Sequence changes in a nanobody directed at a DNA primase/polymerase protein

The target was a DNA primase/polymerase bifunctional N-terminal domain-containing protein.

Target sequence: MDTQSREVNLDWIPASGFQLRKAGVQFDAVRVDDEDGRRLADLLERMTGGDPGPVVIEAYGRRSVYFLVPPGSTAHRPWPRGVIRLNSGPAHVSYIPVPALRGRTWPLSWRFPPVAADRFVHPLLLRNAACALLS

Starting nanobody, numbered sequentially along its chain: EVQLVESGGGLVQPGGSLRLSCAASGFTDDDYFMSWVRQAPGKGLEWVSYITSKDGITNYADSVKGRFTISRDNSKNTLYLQMNSLRAEDTASYYCARDSGGTLTPMVWGQGTLVTVSS

Backbone model:
């Protein structure tokens, strides 16, 4: 590995600050607020041996945690209470806030940064973990 | 019932200024972000700026930093965006946006106000 920290140049990650990304294009998201979201991220880290996929944390307000999943992967199965699904369909559009990898990004940060353009949190694993933790 | 109503858009020359307003009503939360987002013709939504309701913390996208200023008038429940040194690439519909409960996921937004920067 080079000494510059591996920087992933993905077209959906903003160069600075944060930006909104339309759900249903490159990914959807699952949002879980506050300590439940943080505990879910920690559980997912353990279940995956340290590589759960990209997860964003918000430090203000609801202190939300966003799990980035493949597009379309949240639409057809039930999720436990306390989960907000950010997806898009014929009658609605959701947007997902995504921080840059570096610099000042408050209130957002990466709990687990993306490591590849098309590698996301595994939706079945996430759903199983959420059911175990939030039910 | 929550509502956000934007106004102040129009046609302006490059280098000019405009001040956008957003009247907010029906909100009961006291810990939230108020944001300006914009959508250029045929493009996706771009976040421009936010201000937090509790601490008054502001932030700006790099594309507008130094040219735009977000502010609030709490007595009028009104959000403002002062836009100076306007450029052709600032042409967009501008939306005031807010969520309930303090996330940057925009859940409520107004109908928008069009800003056109052209000679």
């Amino acid at each position: 590995m080079d000494t510059q920290s591996r920087e992933v140049n993905l077209d959906w990650i903003p160069a600075s600050g944060f930006q909104l990304r339309k759900a249903g294009v490159q990914f959807d998201a699952v949002r879980v607020d506050d300590e439940d979201g943080r505990r879910l991220a920690d559980l997912l880290e353990r279940m995956t041996g340290g590589d759960p996929g990209p997860v964003v944390i918000e430090a203000y307000g609801r202190r939300s945690v966003y799990f980035l999943v493949p597009p379309g992967s949240t639409a057809h199965r039930p999720w436990p209470r306390g989960v907000i699904r950010l997806n898009s369909g014929p009658a609605h559009v959701s947007y997902i806030p995504v921080p840059a990898l570096r610099g000042r990004t408050w209130p957002l940060s990466w709990r687990f940064p993306p490591v590849a353009a098309d590698r996301f949190v595994h939706p079945l694993l996430l759903r199983n973990a959420a059911c175990a933790l939030l039910s | 019932e929550v509502q956000l109503v934007e106004s102040g858009g129009g046609l302006v020359q490059p280098g000019g200024s405009l001040r956008l307003s957003c009247a907010a009503s029906g909100f009961t939360d006291d810990d939230y972000f108020m944001s300006w987002v914009r959508q250029a013709p045929g493009k996706g939504l771009e976040w421009v700026s936010y201000i937090t309701s509790k601490d008054g913390i502001t932030n700006y996208a790099d594309s507008v930093k130094g040219r735009f200023t977000i502010s609030r008038d709490n007595s009028k429940n009104t959000l403002y965006l002062q836009m100076n040194s306007l450029r052709a690439e600032d042409t967009a519909s501008y939306y005031c946006a807010r969520d309930s409960g303090g996330t940057l996921t925009p859940m409520v937004w107004g109908q928008g106000t069009l800003v056109t920067v052209s000679s």

All structures and binding effects below were computed, and would have to be confirmed by experiment.

The first variant combined Y50W/T103Q/P106G. In the binder's CDR2, Y50 had rested against target F18 and P107 and hydrogen-bonded to the backbone of target W106. In CDR3, T103 had touched target R62, and P106 had met target L20 and Y95. Under these changes, predicted affinity fell far below that of the starting design, which remained the running best. No reliable pose emerged, so the loss could not be traced to a contact.

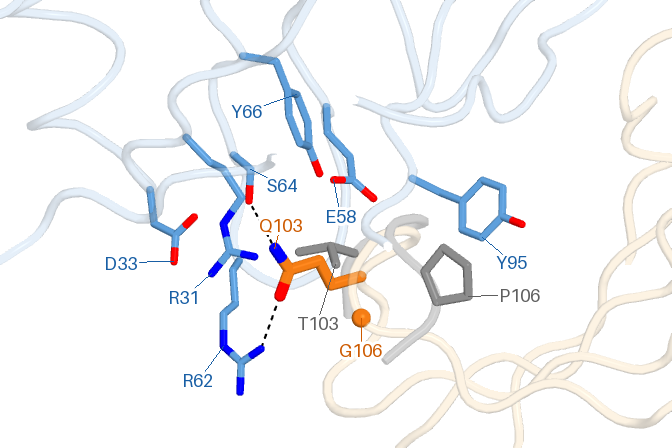
T103Q/P106G near target R62 and Y95, with old side chains in gray, new ones in orange and target residues in blue. Only one of the repeated predictions is pictured each time, with dashes for its possible hydrogen bonds; a bond that most other predictions lack is treated as absent in the text.

K54I/P106T replaced a CDR2 lysine that had grazed target Y60 and the proline beside target L20 and Y95. Carrying this pair, the binder was predicted to bind worse than the running best, and its placement was uncertain. Proline restricts the backbone, so its removal may have loosened CDR3, although that change was not tested alone.

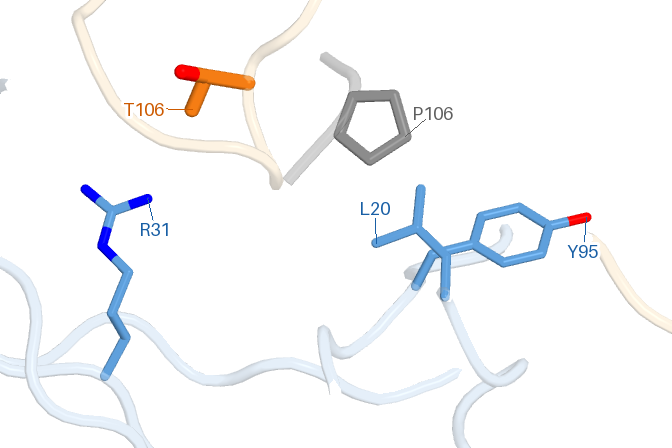
P106T beside target L20, R31 and Y95.

K54E/T103S/T105G altered the same lysine, the threonine against target R62, and CDR3 residue T105, which had hydrogen-bonded to target Y66 and touched target L86. Here the changes lowered predicted binding sharply. Without a dependable model of the complex, the cause remained open.

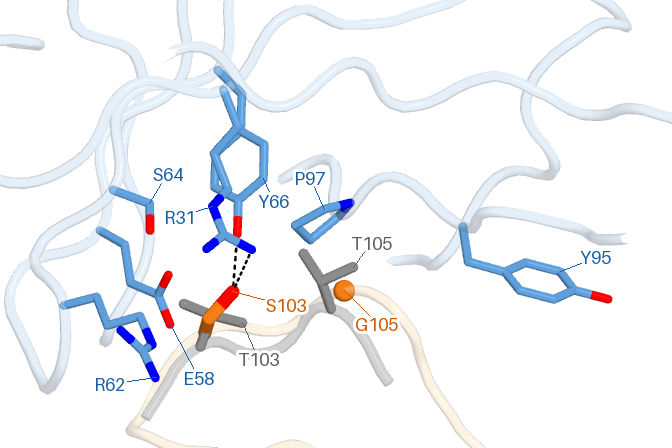
T103S/T105G among target R62, Y66 and Y95.

T103I/L104I changed adjacent CDR3 residues. T103 had touched target R62, while L104 had nestled among target F18, P97, P107 and L108, its backbone hydrogen-bonded to target E58. The predicted affinity of the running best was roughly retained, and the variant was not adopted. The pose shifted, however: I103 took over the contacts with target F18, P107 and E58, and I104 moved to target L20. Binder T105 lost its contacts, while the backbone of framework L45 gained a hydrogen bond to target Y95. One aliphatic residue apparently stood in for another on the hydrophobic patch.

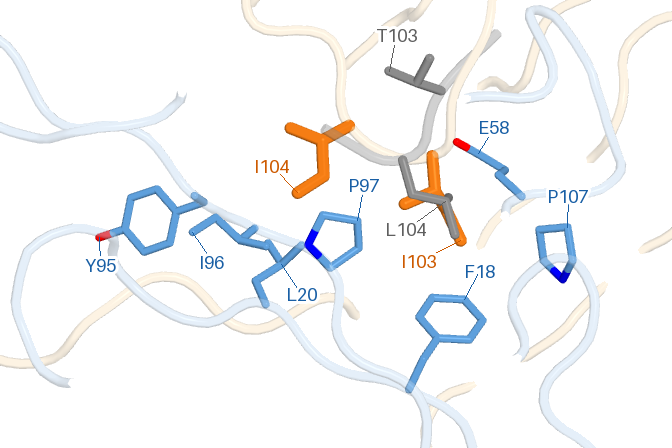
T103I/L104I with target F18, L20, E58 and P107.

D31K/L104I paired the same leucine replacement with a charge reversal in CDR1, where D31 had only brushed target Y60 and G61. With these changes, the binder was expected to rank below the running best. It had no well-defined pose. A β-branched isoleucine may have suited the leucine's site poorly without I103 to compensate, but the new lysine could also have been responsible.

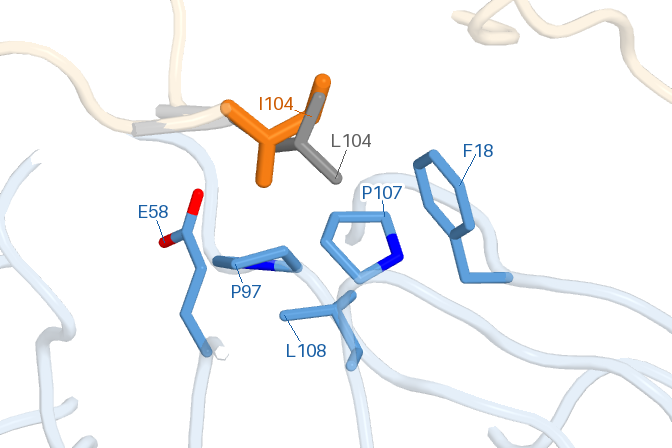
L104I near target F18, P97, P107 and L108.

Y50F/N59Q removed the hydroxyl of Y50, which had bonded to the backbone of target W106, and lengthened a CDR2 asparagine that had scarcely reached that tryptophan. Under this pair, predicted affinity moved strongly upward, and the variant became the running best. F50 lay against target F18, W106 and P107, while Q59 both touched W106 and hydrogen-bonded to its backbone. The changes may have cooperated, with phenylalanine suiting the nonpolar surface and glutamine taking over the polar contact.

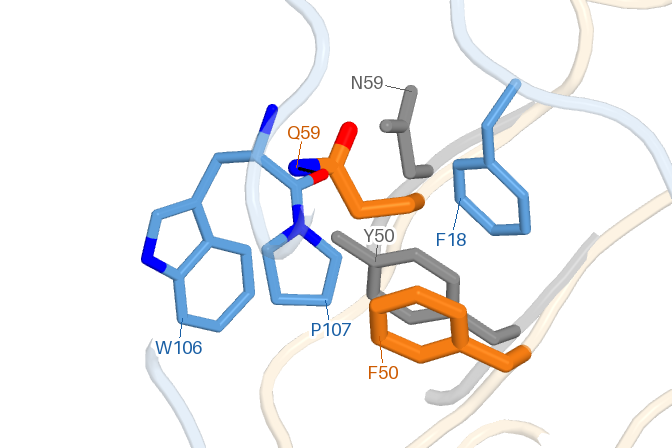
Y50F/N59Q with target F18, W106 and P107.

F50Y/D55L/I57H restored the tyrosine beside target F18, W106 and P107 and changed two more CDR2 residues. D55 had hydrogen-bonded to target Y60, and I57 had touched target Y60 and W106. Carrying these changes, the binder was predicted to bind far worse than the running best and could not be placed reliably. Undoing Y50F and losing the aspartate's hydrogen-bond acceptor were both plausible costs.

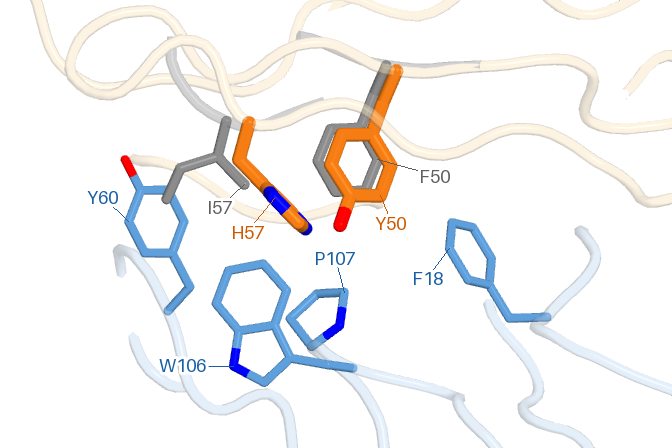
F50Y/I57H near target F18, Y60, W106 and P107.

I57T/Q59N/G101E shortened two residues lying against target W106 and replaced a CDR3 glycine whose backbone had bonded to target R62. Here the changes greatly lowered computed binding. T57 kept its contact with target W106 but left Y60, which also lost hydrogen bonds from binder D31 and D55. N59 kept its hydrogen bond but not its packing. E101 still bonded to target R62 and formed a salt bridge with target R31, yet approached the like-charged target D33. Repulsion and sparser CDR2 contacts may have outweighed the new ion pair.

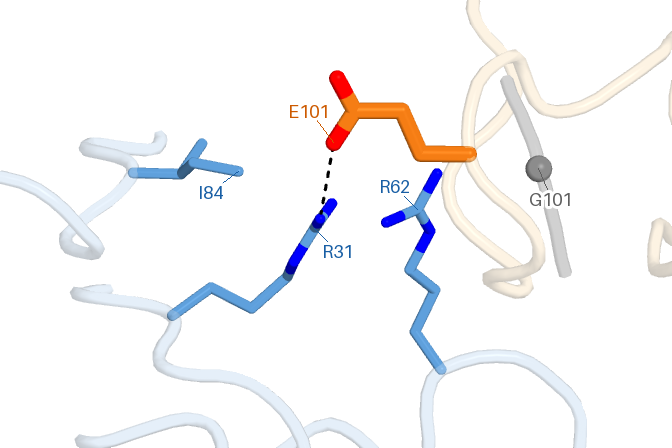
G101E among target R31, R62 and I84.

T103S/P106K changed CDR3 residues that had touched target R62 and L20, respectively. Predicted affinity was much diminished relative to the running best, and no trustworthy pose was obtained. Like the earlier variants lacking P106, this one suggested a role for the rigid, nonpolar ring without isolating it.

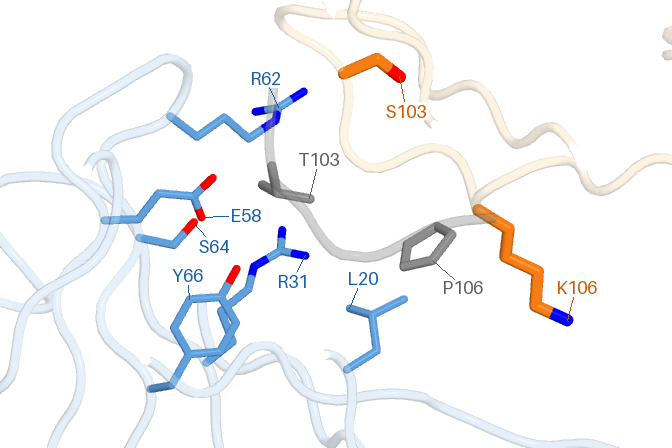
T103S/P106K laid onto the earlier design's pose, near target L20 and R62.

I57T/T105H replaced the isoleucine against target Y60 and W106 and the threonine contacting target Y66 and L86. With this pair, the binder was predicted to rank below the running best. H105 hydrogen-bonded to target R31 instead of Y66 and touched target R31, L86 and P97, while binder G102 lost its backbone bond to target R62. Binder residues 31, 55 and 57 all lost contacts with target Y60, so either a disturbed CDR3 or a weaker hold on that tyrosine could have been the cause.

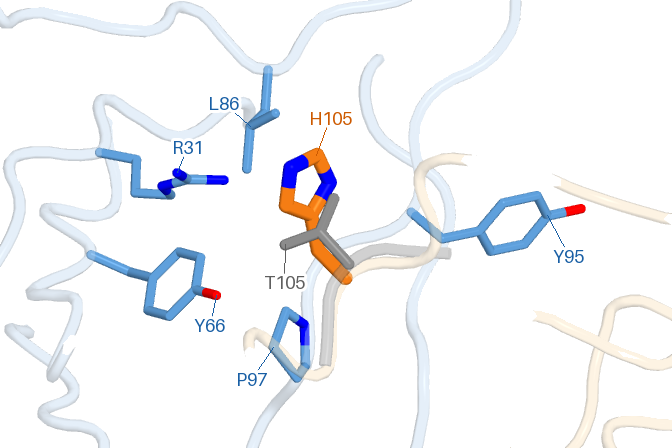
T105H with target R31, Y66, L86 and P97.

I57L/G101R changed the same isoleucine and the glycine bonded to target R62. Under these changes, predicted affinity hardly moved, and the running best was kept. L57 touched target W106 but not Y60, and binder D31 also left Y60, suggesting that these particular Y60 contacts were dispensable. R101 reached target I84 but lay near the positive target R31. That repulsion may have been offset as binder D99 and T103 gained a salt bridge and a hydrogen bond, respectively, to R31.

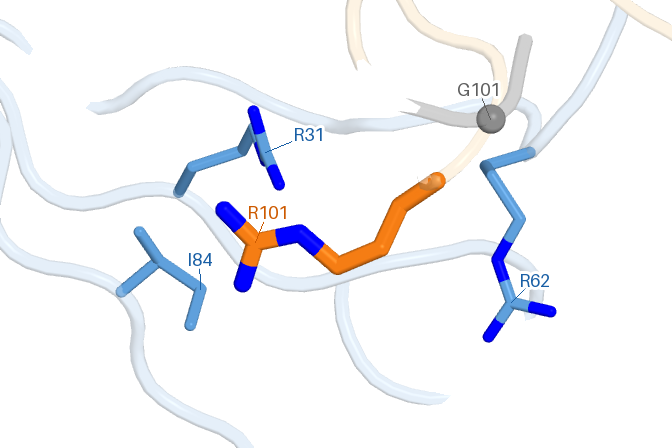
G101R among target R31, R62 and I84.

F50Y/G102S/T103K altered the phenylalanine against target F18, W106 and P107, along with two CDR3 residues that had engaged target R62, G102 through its backbone. Carrying this set, the binder was expected to bind far worse than the running best. No credible pose was available to explain why, though the restored hydroxyl or a lysine near the target's arginines might have contributed.

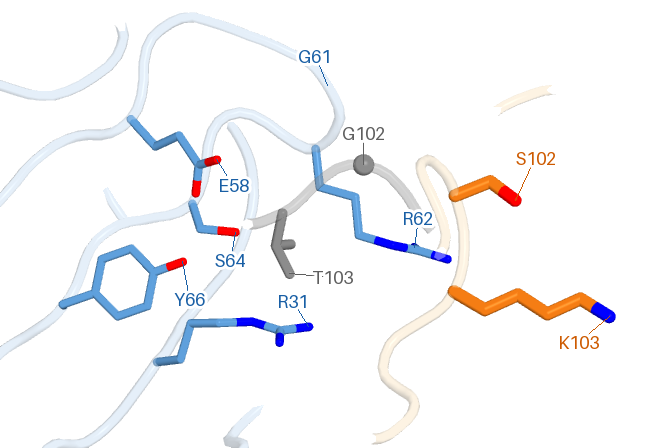
G102S/T103K laid onto the earlier design's pose, near target R31, E58 and R62.

T105S/M107S trimmed the threonine contacting target Y66 and L86 and replaced a CDR3 methionine with no persistent target contact. Here the changes raised predicted binding substantially, and both were carried forward. S105 hydrogen-bonded to the backbone of target Y95, while S107 still made no lasting contact. Binder D31 lost its contacts with target Y60, and Q59 its hydrogen bond to target W106. The small serine may have reached the target strand more easily, although an indirect effect of M107S on the loop could not be excluded.

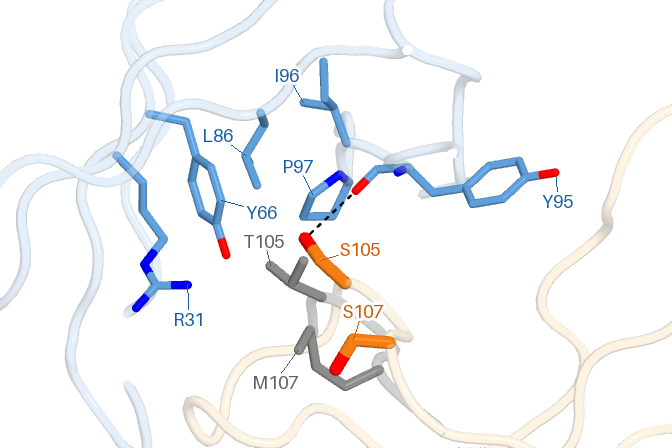
T105S/M107S with target Y66, L86 and Y95.

D30S/F33Y/T103G spanned CDR1 and CDR3. D30 had skimmed target R62, F33 had lain against target E58, Y60 and P107, and T103 had by now settled against target R31. Predicted affinity improved over the running best, which this variant replaced. Y33 kept the ring contacts and added a hydrogen bond to target E58. G103 made only glancing contacts, but the backbone of binder G101 gained a bond to target R31. The hydroxyl's pairing with a carboxylate and the glycine's backbone freedom may both have helped.

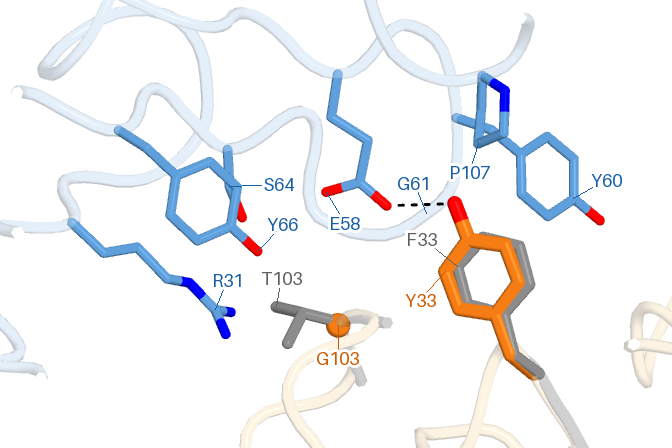
F33Y/T103G with target R31, E58, Y60 and P107.

Y33F/L104F/S105G removed the hydroxyl bonded to target E58, enlarged the leucine among target F18, P97, P107 and L108, and replaced the serine contacting target L86 and Y95. With these changes, the binder was predicted to rank far below the running best. In a shifted pose, F104 lay on target L20 and bonded to the backbone of target Y95, G105 scarcely reached the target, and F33 lacked the E58 bond. Phenylalanine may have been too bulky for the leucine's site, although the lost hydroxyls could also have mattered.

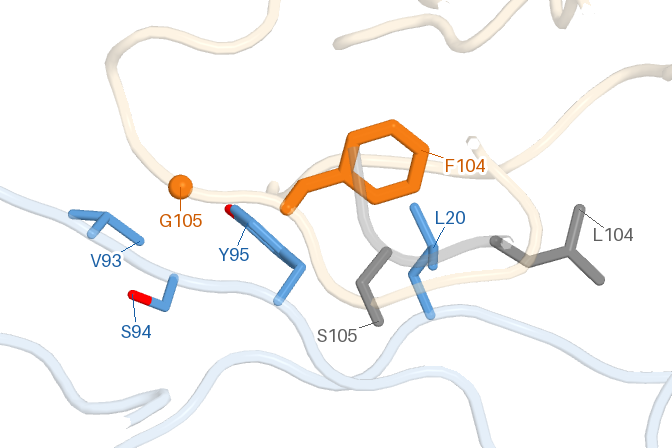
L104F/S105G near target L20, V93, S94 and Y95, with the old binder laid onto the new pose.

F50M/T52F/G102R replaced the ring against target F18, W106 and P107, a CDR2 threonine touching target Y60, and a glycine lightly contacting target R31 and R62. Under these changes, predicted affinity dropped steeply. M50 retained only target P107. F52 met target Y60 and G61, while binder Y33 lost Y60 and binder Y32 lost G61 and R62. R102 pressed against the like-charged target R62. Reduced aromatic packing, crowding and repulsion were all possible causes.

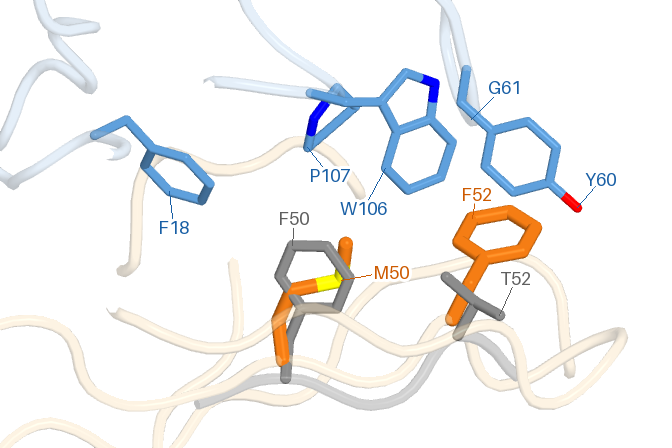
F50M/T52F with target F18, Y60, G61, W106 and P107.

The best design overall carried D30S/F33Y/Y50F/N59Q/T103G/T105S/M107S. It had a confidently modelled interface and was predicted to bind far better than the starting nanobody.

Final sequence: EVQLVESGGGLVQPGGSLRLSCAASGFTDSDYYMSWVRQAPGKGLEWVSFITSKDGITQYADSVKGRFTISRDNSKNTLYLQMNSLRAEDTASYYCARDSGGGLSPSVWGQGTLVTVSS

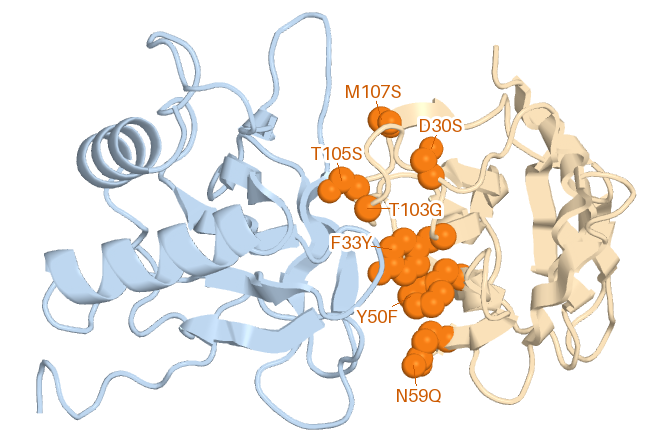
The whole final complex, with the target in pale blue, the binder in pale orange and side chains differing from the start as orange spheres.

The predictions favored a binder that covered the target's nonpolar surface around F18, L20, W106 and P107. On the binder, this meant leucine at 104, phenylalanine at 50, proline at 106, an aliphatic residue at 57 and glutamine at 59, supported by framework L45 and W47. Around this core they favored polar partners: tyrosine at 33 for target E58, a small serine at 105 for the backbone of target Y95, and aspartates at 55 and 99 for target Y60 and R31, with glycines at 101 to 103. They disfavored variants that replaced binder F50 or P106, put bulky rings at 52, 104 or 105, or placed positive charge at 102 or 103 near target R62. Because changes always came in groups, each preference remained an inference from combinations.